# Editing a minibinder against a polymerase beta nucleotidyltransferase domain-containing protein

Target sequence, from an Ectothiorhodospiraceae protein and possibly one domain of it: MILEMSDSPLATLLRTRLAEQDAVIAAYLFGSHARGEAGPDSDIDLAVLTTEPMSRSLLDPLARLEMDLSDTPGRRVDLVDLHSAPPDLVHRILRDGHLLLDRDPDRRAVFEVAARNAYFDVLPYLQEYRRGARSH

Starting binder, 80 residues: SELSDEELAEQWRAEAAEAIDEYGYPTVRRVLRSRARRYLSELPYDPERYARMAREYARRFRVLSEAYVEWRRRRGLRPR

Backbone model:
Amino acid sequence: MILEMSDSPLATLLRTRLAEQDAVIAAYLFGSHARGEAGPDSDIDLAVLTTEPMSRSLLDPLARLEMDLSDTPGRRVDLVDLHSAPPDLVHRILRDGHLLLDRDPDRRAVFEVAARNAYFDVLPYLQEYRRGARSH
Amino acid sequence: SELSDEELAEQWRAEAAEAIDEYGYPTVRRVLRSRARRYLSELPYDPERYARMAREYARRFRVLSEAYVEWRRRRGLRPR
């Protein structure tokens, strides 16, 4: 029996810490933890939608949060800014991720439409790359 | 824009030093590596952009390492 993600101590910790950041509109857990495939050494993959894109500064509040969460031994947190992430990664996160926090469903829906459009804009190039990669 | 390449590098050095002081070098390095991995692995369809980002992150890792050496030196710490 696998506990639902919303009931786990990890999900509760992540939700609480992400909710402390006023700029976070929505957040997703993705990767192996979202698929129920995480082992003890798996990275914790988080994605956030914010009111403004994260700056590239190491001192951005969300970069600080990522570093603070990762300062626990044996815990590696990888935080993705959905504004800046490549379209195919965003597509996978929205397809497979578990929603941890949603402060503004309407803004989230607008983002999801924009992300879908961005994915379709690059899809022909991704299909060509994938055909080449499969040939190897 | 507003900052020269040298001014941007110096800004990054100052940020790295502050981050190392607050969070420690291993944590800062891990976060930077995670970002590099993400951007480099998620741009397979644009090899010129990939190469540009790879060079940028190589530079950022060099600056982070230099900031750490200086951080240790200023505090009188021995290599560990």

The site comprised the target's S55–D60 loop, a helix bearing R64, E66 and M67, a strand around D78 and V80, and the H83–L89 segment. The starting binder met it mainly through its first two helices. All structures and outcomes described here were computed, and none was measured in an experiment.

Each design was compared with the reference, the best design up to that point, which was initially the starting binder. Edits always refer to binder positions.

## 1. Y39M

Y39M was neither favored nor disfavored by the calculation. On binder helix 2, Y39 had only grazed target S84, while the flexible methionine packed against target P86. Elsewhere, binder T27 lost its hydrogen bond to target D71. The edit was not kept.

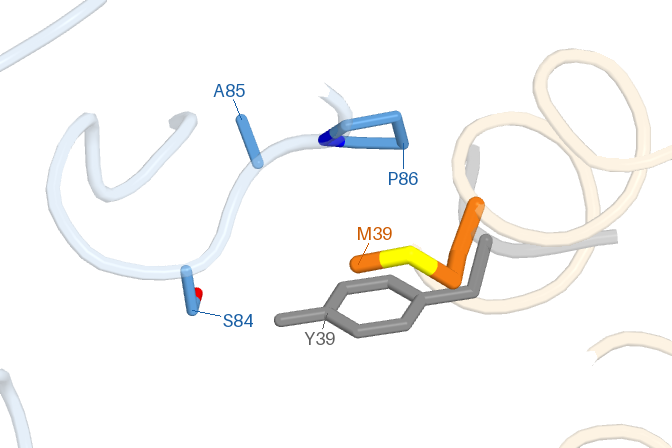
Y39M beside target S84, A85 and P86, with the old side chain in gray, the new one in orange and target residues in blue. Here and below, any dashes link polar atoms that lie close in one sampled model; the description keeps to bonds found in a majority of the models.

## 2. T27G, S34R, R38F

Together, T27G, S34R and R38F left the calculated standing about the same. On helix 2, R34 replaced serine's hydrogen bond to target D78 with a salt bridge, though near the like charge of target R76. F38 gave up arginine's salt bridge to that aspartate and lay against target V80, A85, P86 and L89. G27 lost threonine's hydrogen bond to target D71 and most of its contact with target M67. Gains and losses may have cancelled, and the reference stayed.

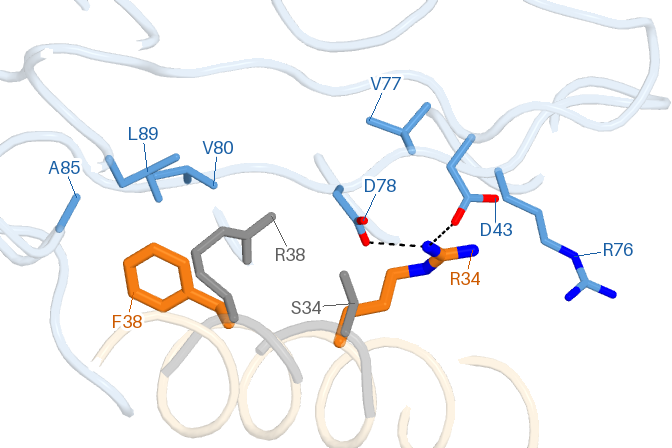
R38F and S34R with target R76, D78, V80, A85 and L89.

## 3. S34R, R38F, E42A

The calculation favored the combination of S34R, R38F and E42A. In a shifted pose, R34 went beyond serine's hydrogen bond to target D78, forming salt bridges with target E66 and D78 and a hydrogen bond to the target L79 backbone. F38 traded arginine's salt bridge for a nonpolar seat on target A85, P86 and L89. A42 still touched target P86, shedding both glutamate's salt bridge to target R92 and its closeness to the like-charged target D88.

The contrast with design 2 suggested that trimming E42, retaining T27, or both had mattered. All three edits were carried forward in the new reference.

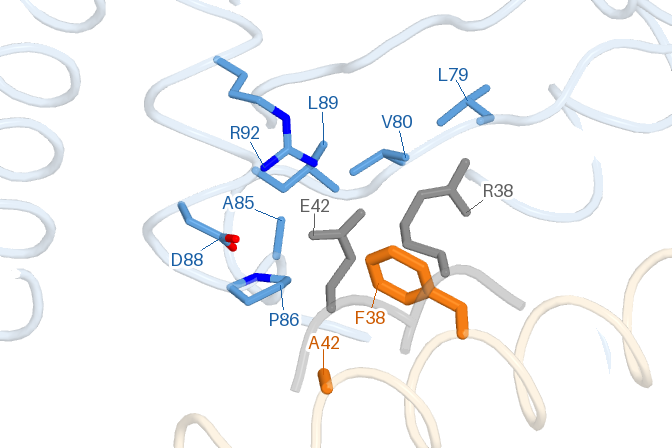
R38F and E42A with target A85, P86, D88, L89 and R92.

## 4. Y39W

Y39W was strongly disfavored. In the new reference, Y39 hydrogen-bonded to target S84, whereas tryptophan only packed there. Binder F38 also lost target P86, and binder Y45 its hydrogen bond to target D88. Methionine had been tolerated while the tyrosine was hardly engaged, so this position may have become more demanding after the pose shifted.

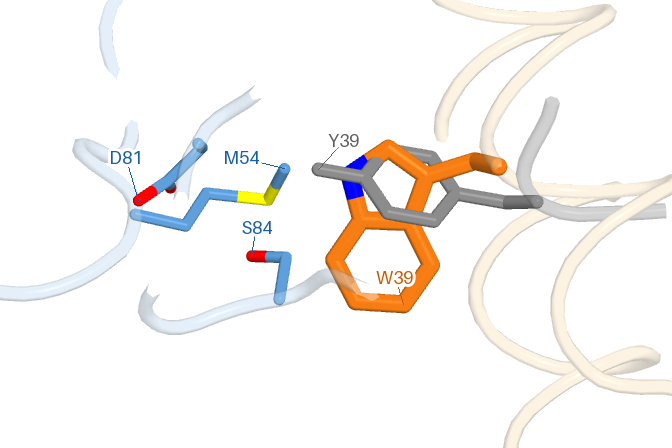
Y39W near target M54, D81 and S84.

## 5. V28I

V28I was favored by the calculation and joined the reference. On helix 2, valine had packed against target M67, and isoleucine contacted target L59 instead. Its extra carbon plausibly gave a better hydrophobic fit to that loop, even though binder L32 lost contact with target L58.

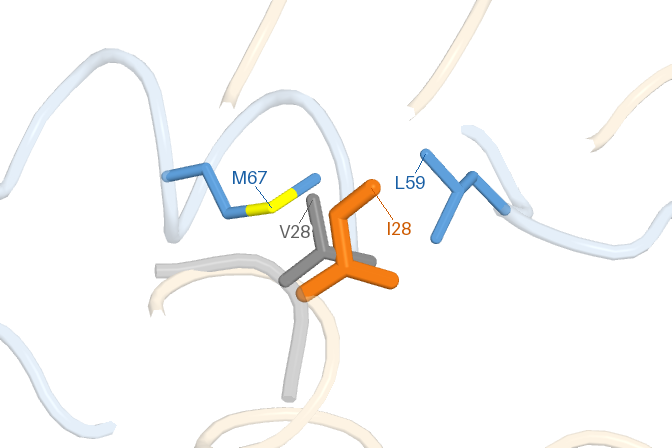
V28I with target L59 and M67.

## 6. E15P

The calculation disfavored E15P. On helix 1, glutamate had rested on target S57 and L58 and hydrogen-bonded to the latter's backbone. Proline merely brushed target L58, and binder I28 lost target L59. Since proline also lacks the backbone NH that helices rely on, it may have disturbed this helix as well as removing contacts.

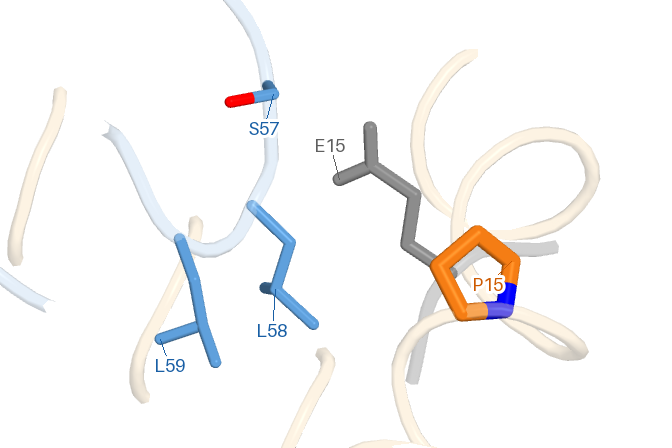
E15P beside target S57, L58 and L59.

## 7. R30Q, M53A, R60V

R30Q, M53A and R60V were heavily disfavored as a set. No reliable binding pose emerged, so only the former contacts could be examined. Binder R30 had lain against the like-charged target R76, and binder M53 against target S84. Binder R60, on helix 3, had packed on target R56 and L58, hydrogen-bonded to the loop backbone and formed a salt bridge with target D60. Valine cannot supply such polar contacts, but its share of the loss was not isolated.

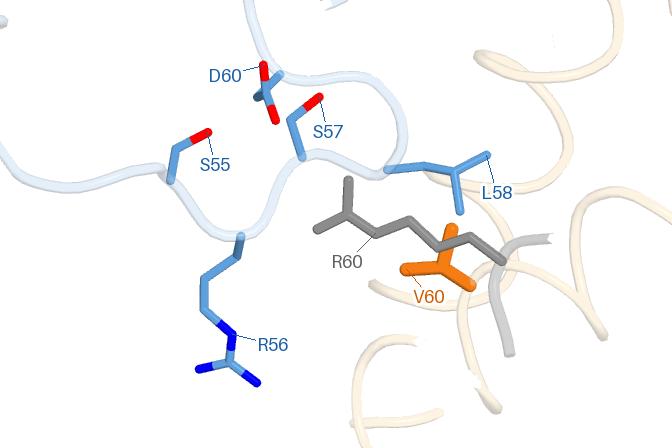
R60V with the target loop residues S55, R56, S57, L58 and D60.

## 8. R34Q, Y39H, R60K

The design carrying R34Q, Y39H and R60K was also disfavored by a wide margin. Neutral Q34 hydrogen-bonded to target D78 but lost arginine's salt bridges to target E66 and D78. H39 touched target S84 without tyrosine's hydrogen bond. K60 still bonded to the backbone of target S57 and L58, yet lost the salt bridge to target D60. These conservative-looking edits each removed polar contacts, and the cost may have been cumulative.

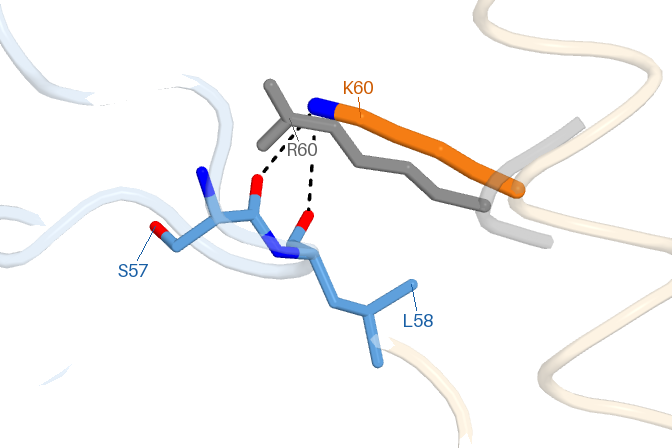
R60K with target S57 and L58, the old binder laid onto the new pose.

## 9. E15H, Y50L, R60Q

With E15H, Y50L and R60Q, the design was sharply disfavored. It could not be placed on the target with confidence. Binder E15 and R60 had both held the target loop around L58, while Y50, on helix 3, had hydrogen-bonded to the backbone of target S84 and A85. Leucine has no hydroxyl and glutamine no charge, so both ends of the site may have been weakened at once.

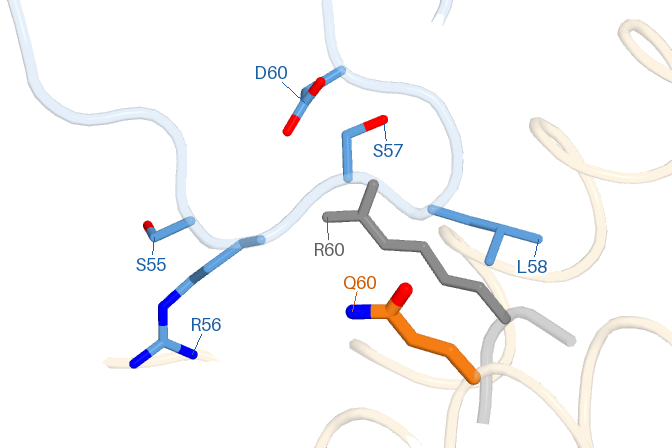
R60Q near target R56, S57, L58 and D60.

## 10. E10A

The calculation was essentially indifferent to E10A. Neither glutamate nor alanine made a lasting target contact from this helix 1 position, and both suit a helix. The edit was not retained.

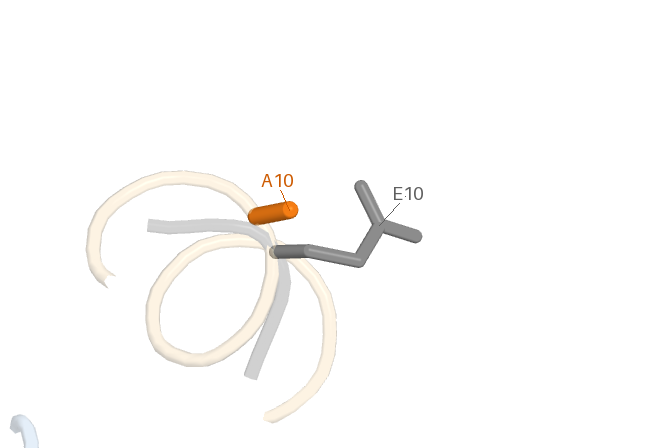
E10A, with no target residue close enough to be drawn.

## 11. Y45I

Y45I was strongly disfavored by the calculation. Tyrosine, on helix 2, had covered target P86, P87 and D88 and hydrogen-bonded to the aspartate. Isoleucine contacted target D88 and V122, leaving the prolines and losing that bond. Aromatic rings pack well against proline, and a branched aliphatic side chain was apparently a poor substitute.

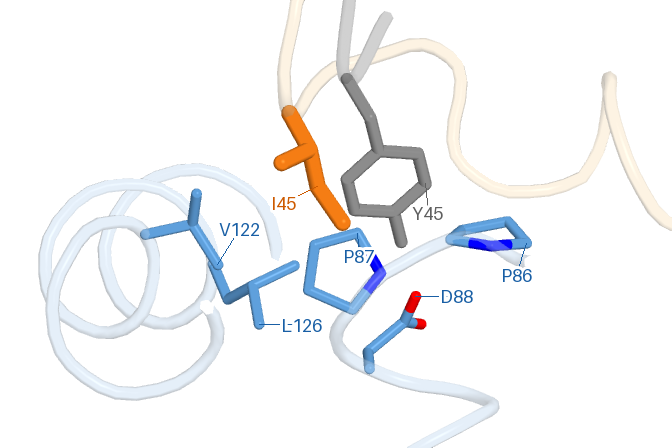
Y45I with target P86, P87, D88, V122 and L126.

## 12. W12F, V31H, Y39Q

The calculation strongly disfavored W12F, V31H and Y39Q together, and the pose moved. On helix 1, F12 still packed on target L58 but, lacking the indole NH, lost tryptophan's hydrogen bond to the target R56 backbone. H31 kept valine's packing on target A63 and M67 and gained a hydrogen bond to target E66. Q39 no longer held target S84. The new bond evidently did not compensate, though no single edit could be blamed.

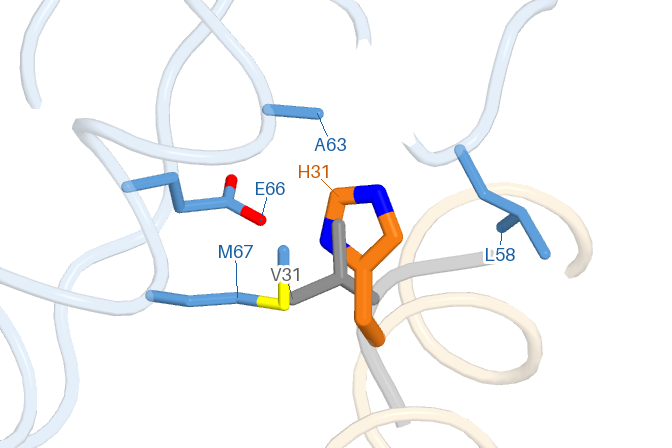
V31H with target L58, A63, E66 and M67.

## 13. M53K

M53K was disfavored. Lysine packed on target S84 from helix 3, as methionine had, while binder E56 lost its salt bridge to target R56. A charge may be less suitable at this packing position, but the local contacts did not explain the result.

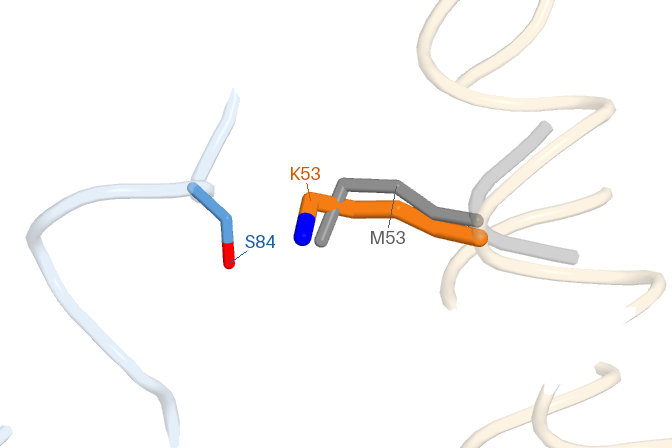
M53K beside target S84.

## 14. F38W

The calculation disfavored F38W relative to the reference. Both rings touched target V80, A85, P86 and L89, so the contacts gave no clear reason. The larger indole may simply have fitted this nonpolar patch less well.

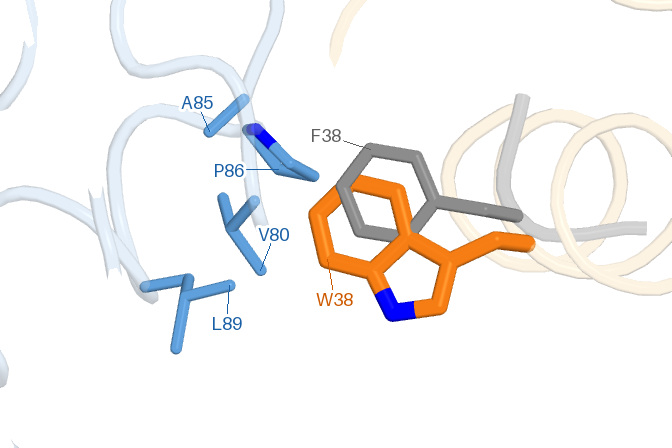
F38W against target V80, A85, P86 and L89.

## 15. Y50F

Y50F, which removed only a hydroxyl, was heavily disfavored. Tyrosine had packed on target S84 and hydrogen-bonded to the backbone of target S84 and A85, whereas phenylalanine kept no stable contact. Binder Y39 also lost its bond to target S84, and binder F38 its contact with target P86. The hydroxyl therefore appeared to secure this whole part of the interface.

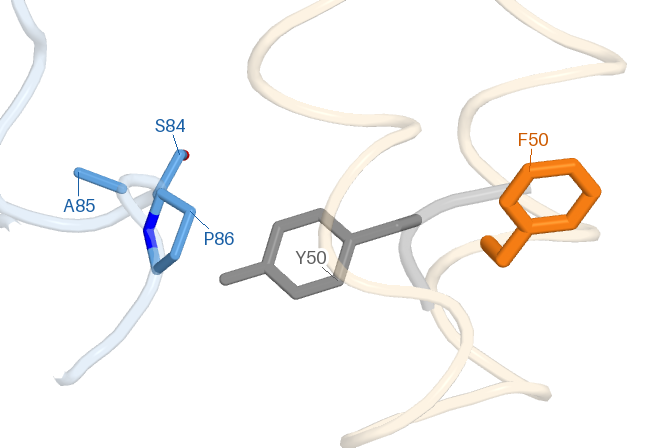
Y50F with target S84, A85 and P86.

## 16. Q11R, W12Y, Y45G

Combining Q11R, W12Y and Y45G produced a strongly disfavored design with no dependable pose. Binder Q11 had only skimmed target R56 and S57, but binder W12 had packed on and hydrogen-bonded to that loop. Glycine removed the ring that had covered target P86 and P87. This was consistent with design 11, although the helix 1 edits may also have contributed.

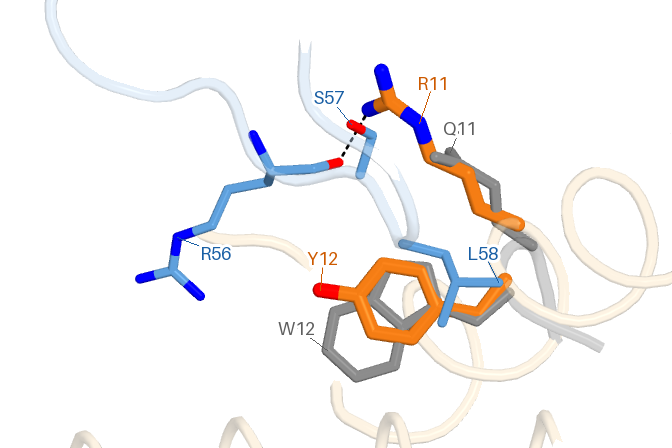
W12Y and Q11R near target R56, S57 and L58.

## 17. E22R, Y23R, Y39F

E22R, Y23R and Y39F were jointly disfavored by a large margin. On helix 1, reversing the charge of E22 removed its salt bridge to target R64. R23 formed salt bridges with target D68 and D71 and still touched target M67, but lost tyrosine's packing on target L59 and R64. F39 rested on target S84 without the hydrogen bond. The added ion pairs, probably exposed to solvent, did not appear to repay these losses.

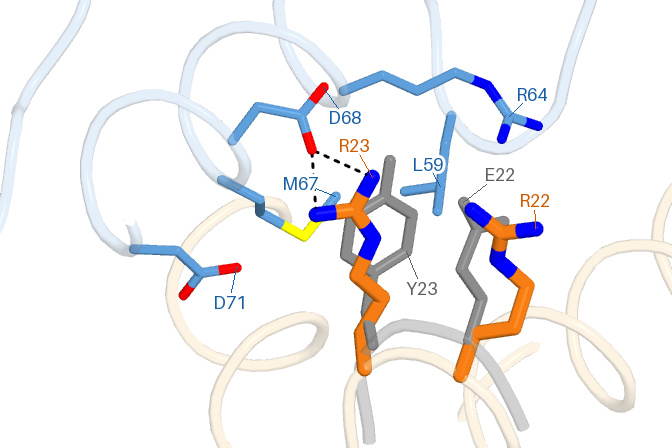
Y23R and E22R with target L59, R64, M67, D68 and D71.

## 18. E22Y, R35Y, A42Y

The calculation strongly disfavored the set of E22Y, R35Y and A42Y. Y22 forfeited glutamate's salt bridge to target R64. On helix 2, Y35 lost arginine's salt bridges to target D60 and E66 and its hydrogen bond to the target L62 backbone. Y42 only grazed target P86 and its neighbors, where alanine had packed. All three rings made merely glancing contact, suggesting that bulk could not replace matched charge or close fit.

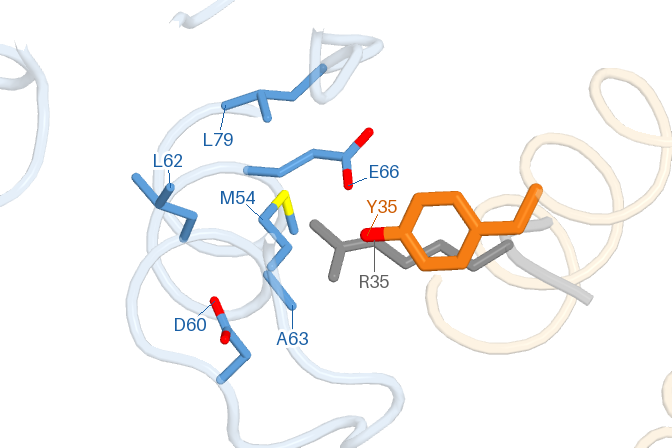
R35Y with target M54, D60, L62, A63, E66 and L79.

## The resulting complex

The best design overall was design 5, carrying V28I, S34R, R38F and E42A. The calculation favored it greatly over the starting binder, and its interface was predicted with confidence.

Final binder: SELSDEELAEQWRAEAAEAIDEYGYPTIRRVLRRRARFYLSALPYDPERYARMAREYARRFRVLSEAYVEWRRRRGLRPR

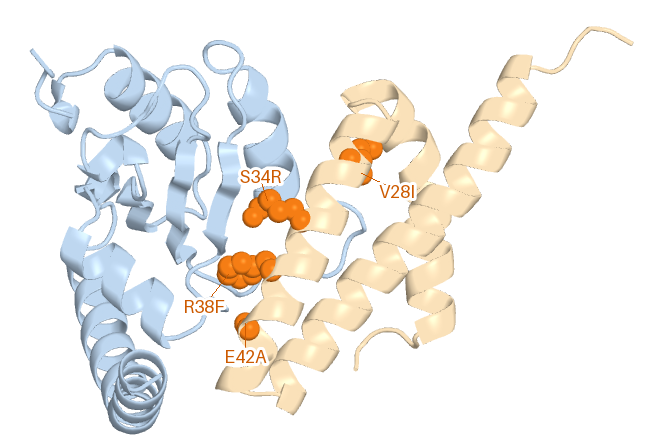
The whole final complex, with the target in pale blue, the binder in pale orange and the side chains that differ from the start as orange spheres.

## What this target wants from a binder

Around target S84–L89, the predictions favored specific aromatic side chains, with the clearest support from single edits. Binder Y50 and Y39 offered hydroxyls to the target S84 region, Y45 covered the target prolines while bonding to target D88, and phenylalanine at binder position 38 was preferred to tryptophan. Nearby, methionine was preferred to lysine at binder position 53, and a small A42 belonged to the favored combination.

At the target's R56–L59 loop, the predictions favored hydrophobic packing alongside backbone hydrogen bonds. Isoleucine outdid valine at binder position 28, and binder W12, E15 and Y23 lined the loop. Matching charges completed the modelled interface: binder R34, R35 and R60 met the acidic target residues D60, E66 and D78, and binder E22 met target R64. These charged positions, like W12 and Y23, were changed only in groups, so their individual worth remained uncertain.

The predictions argued against removing the interface tyrosines' hydroxyls, putting proline at binder position 15, adding ring bulk at 38 or 39, and using combinations that stripped the interface arginines. Binder position 10, away from the target, tolerated alanine.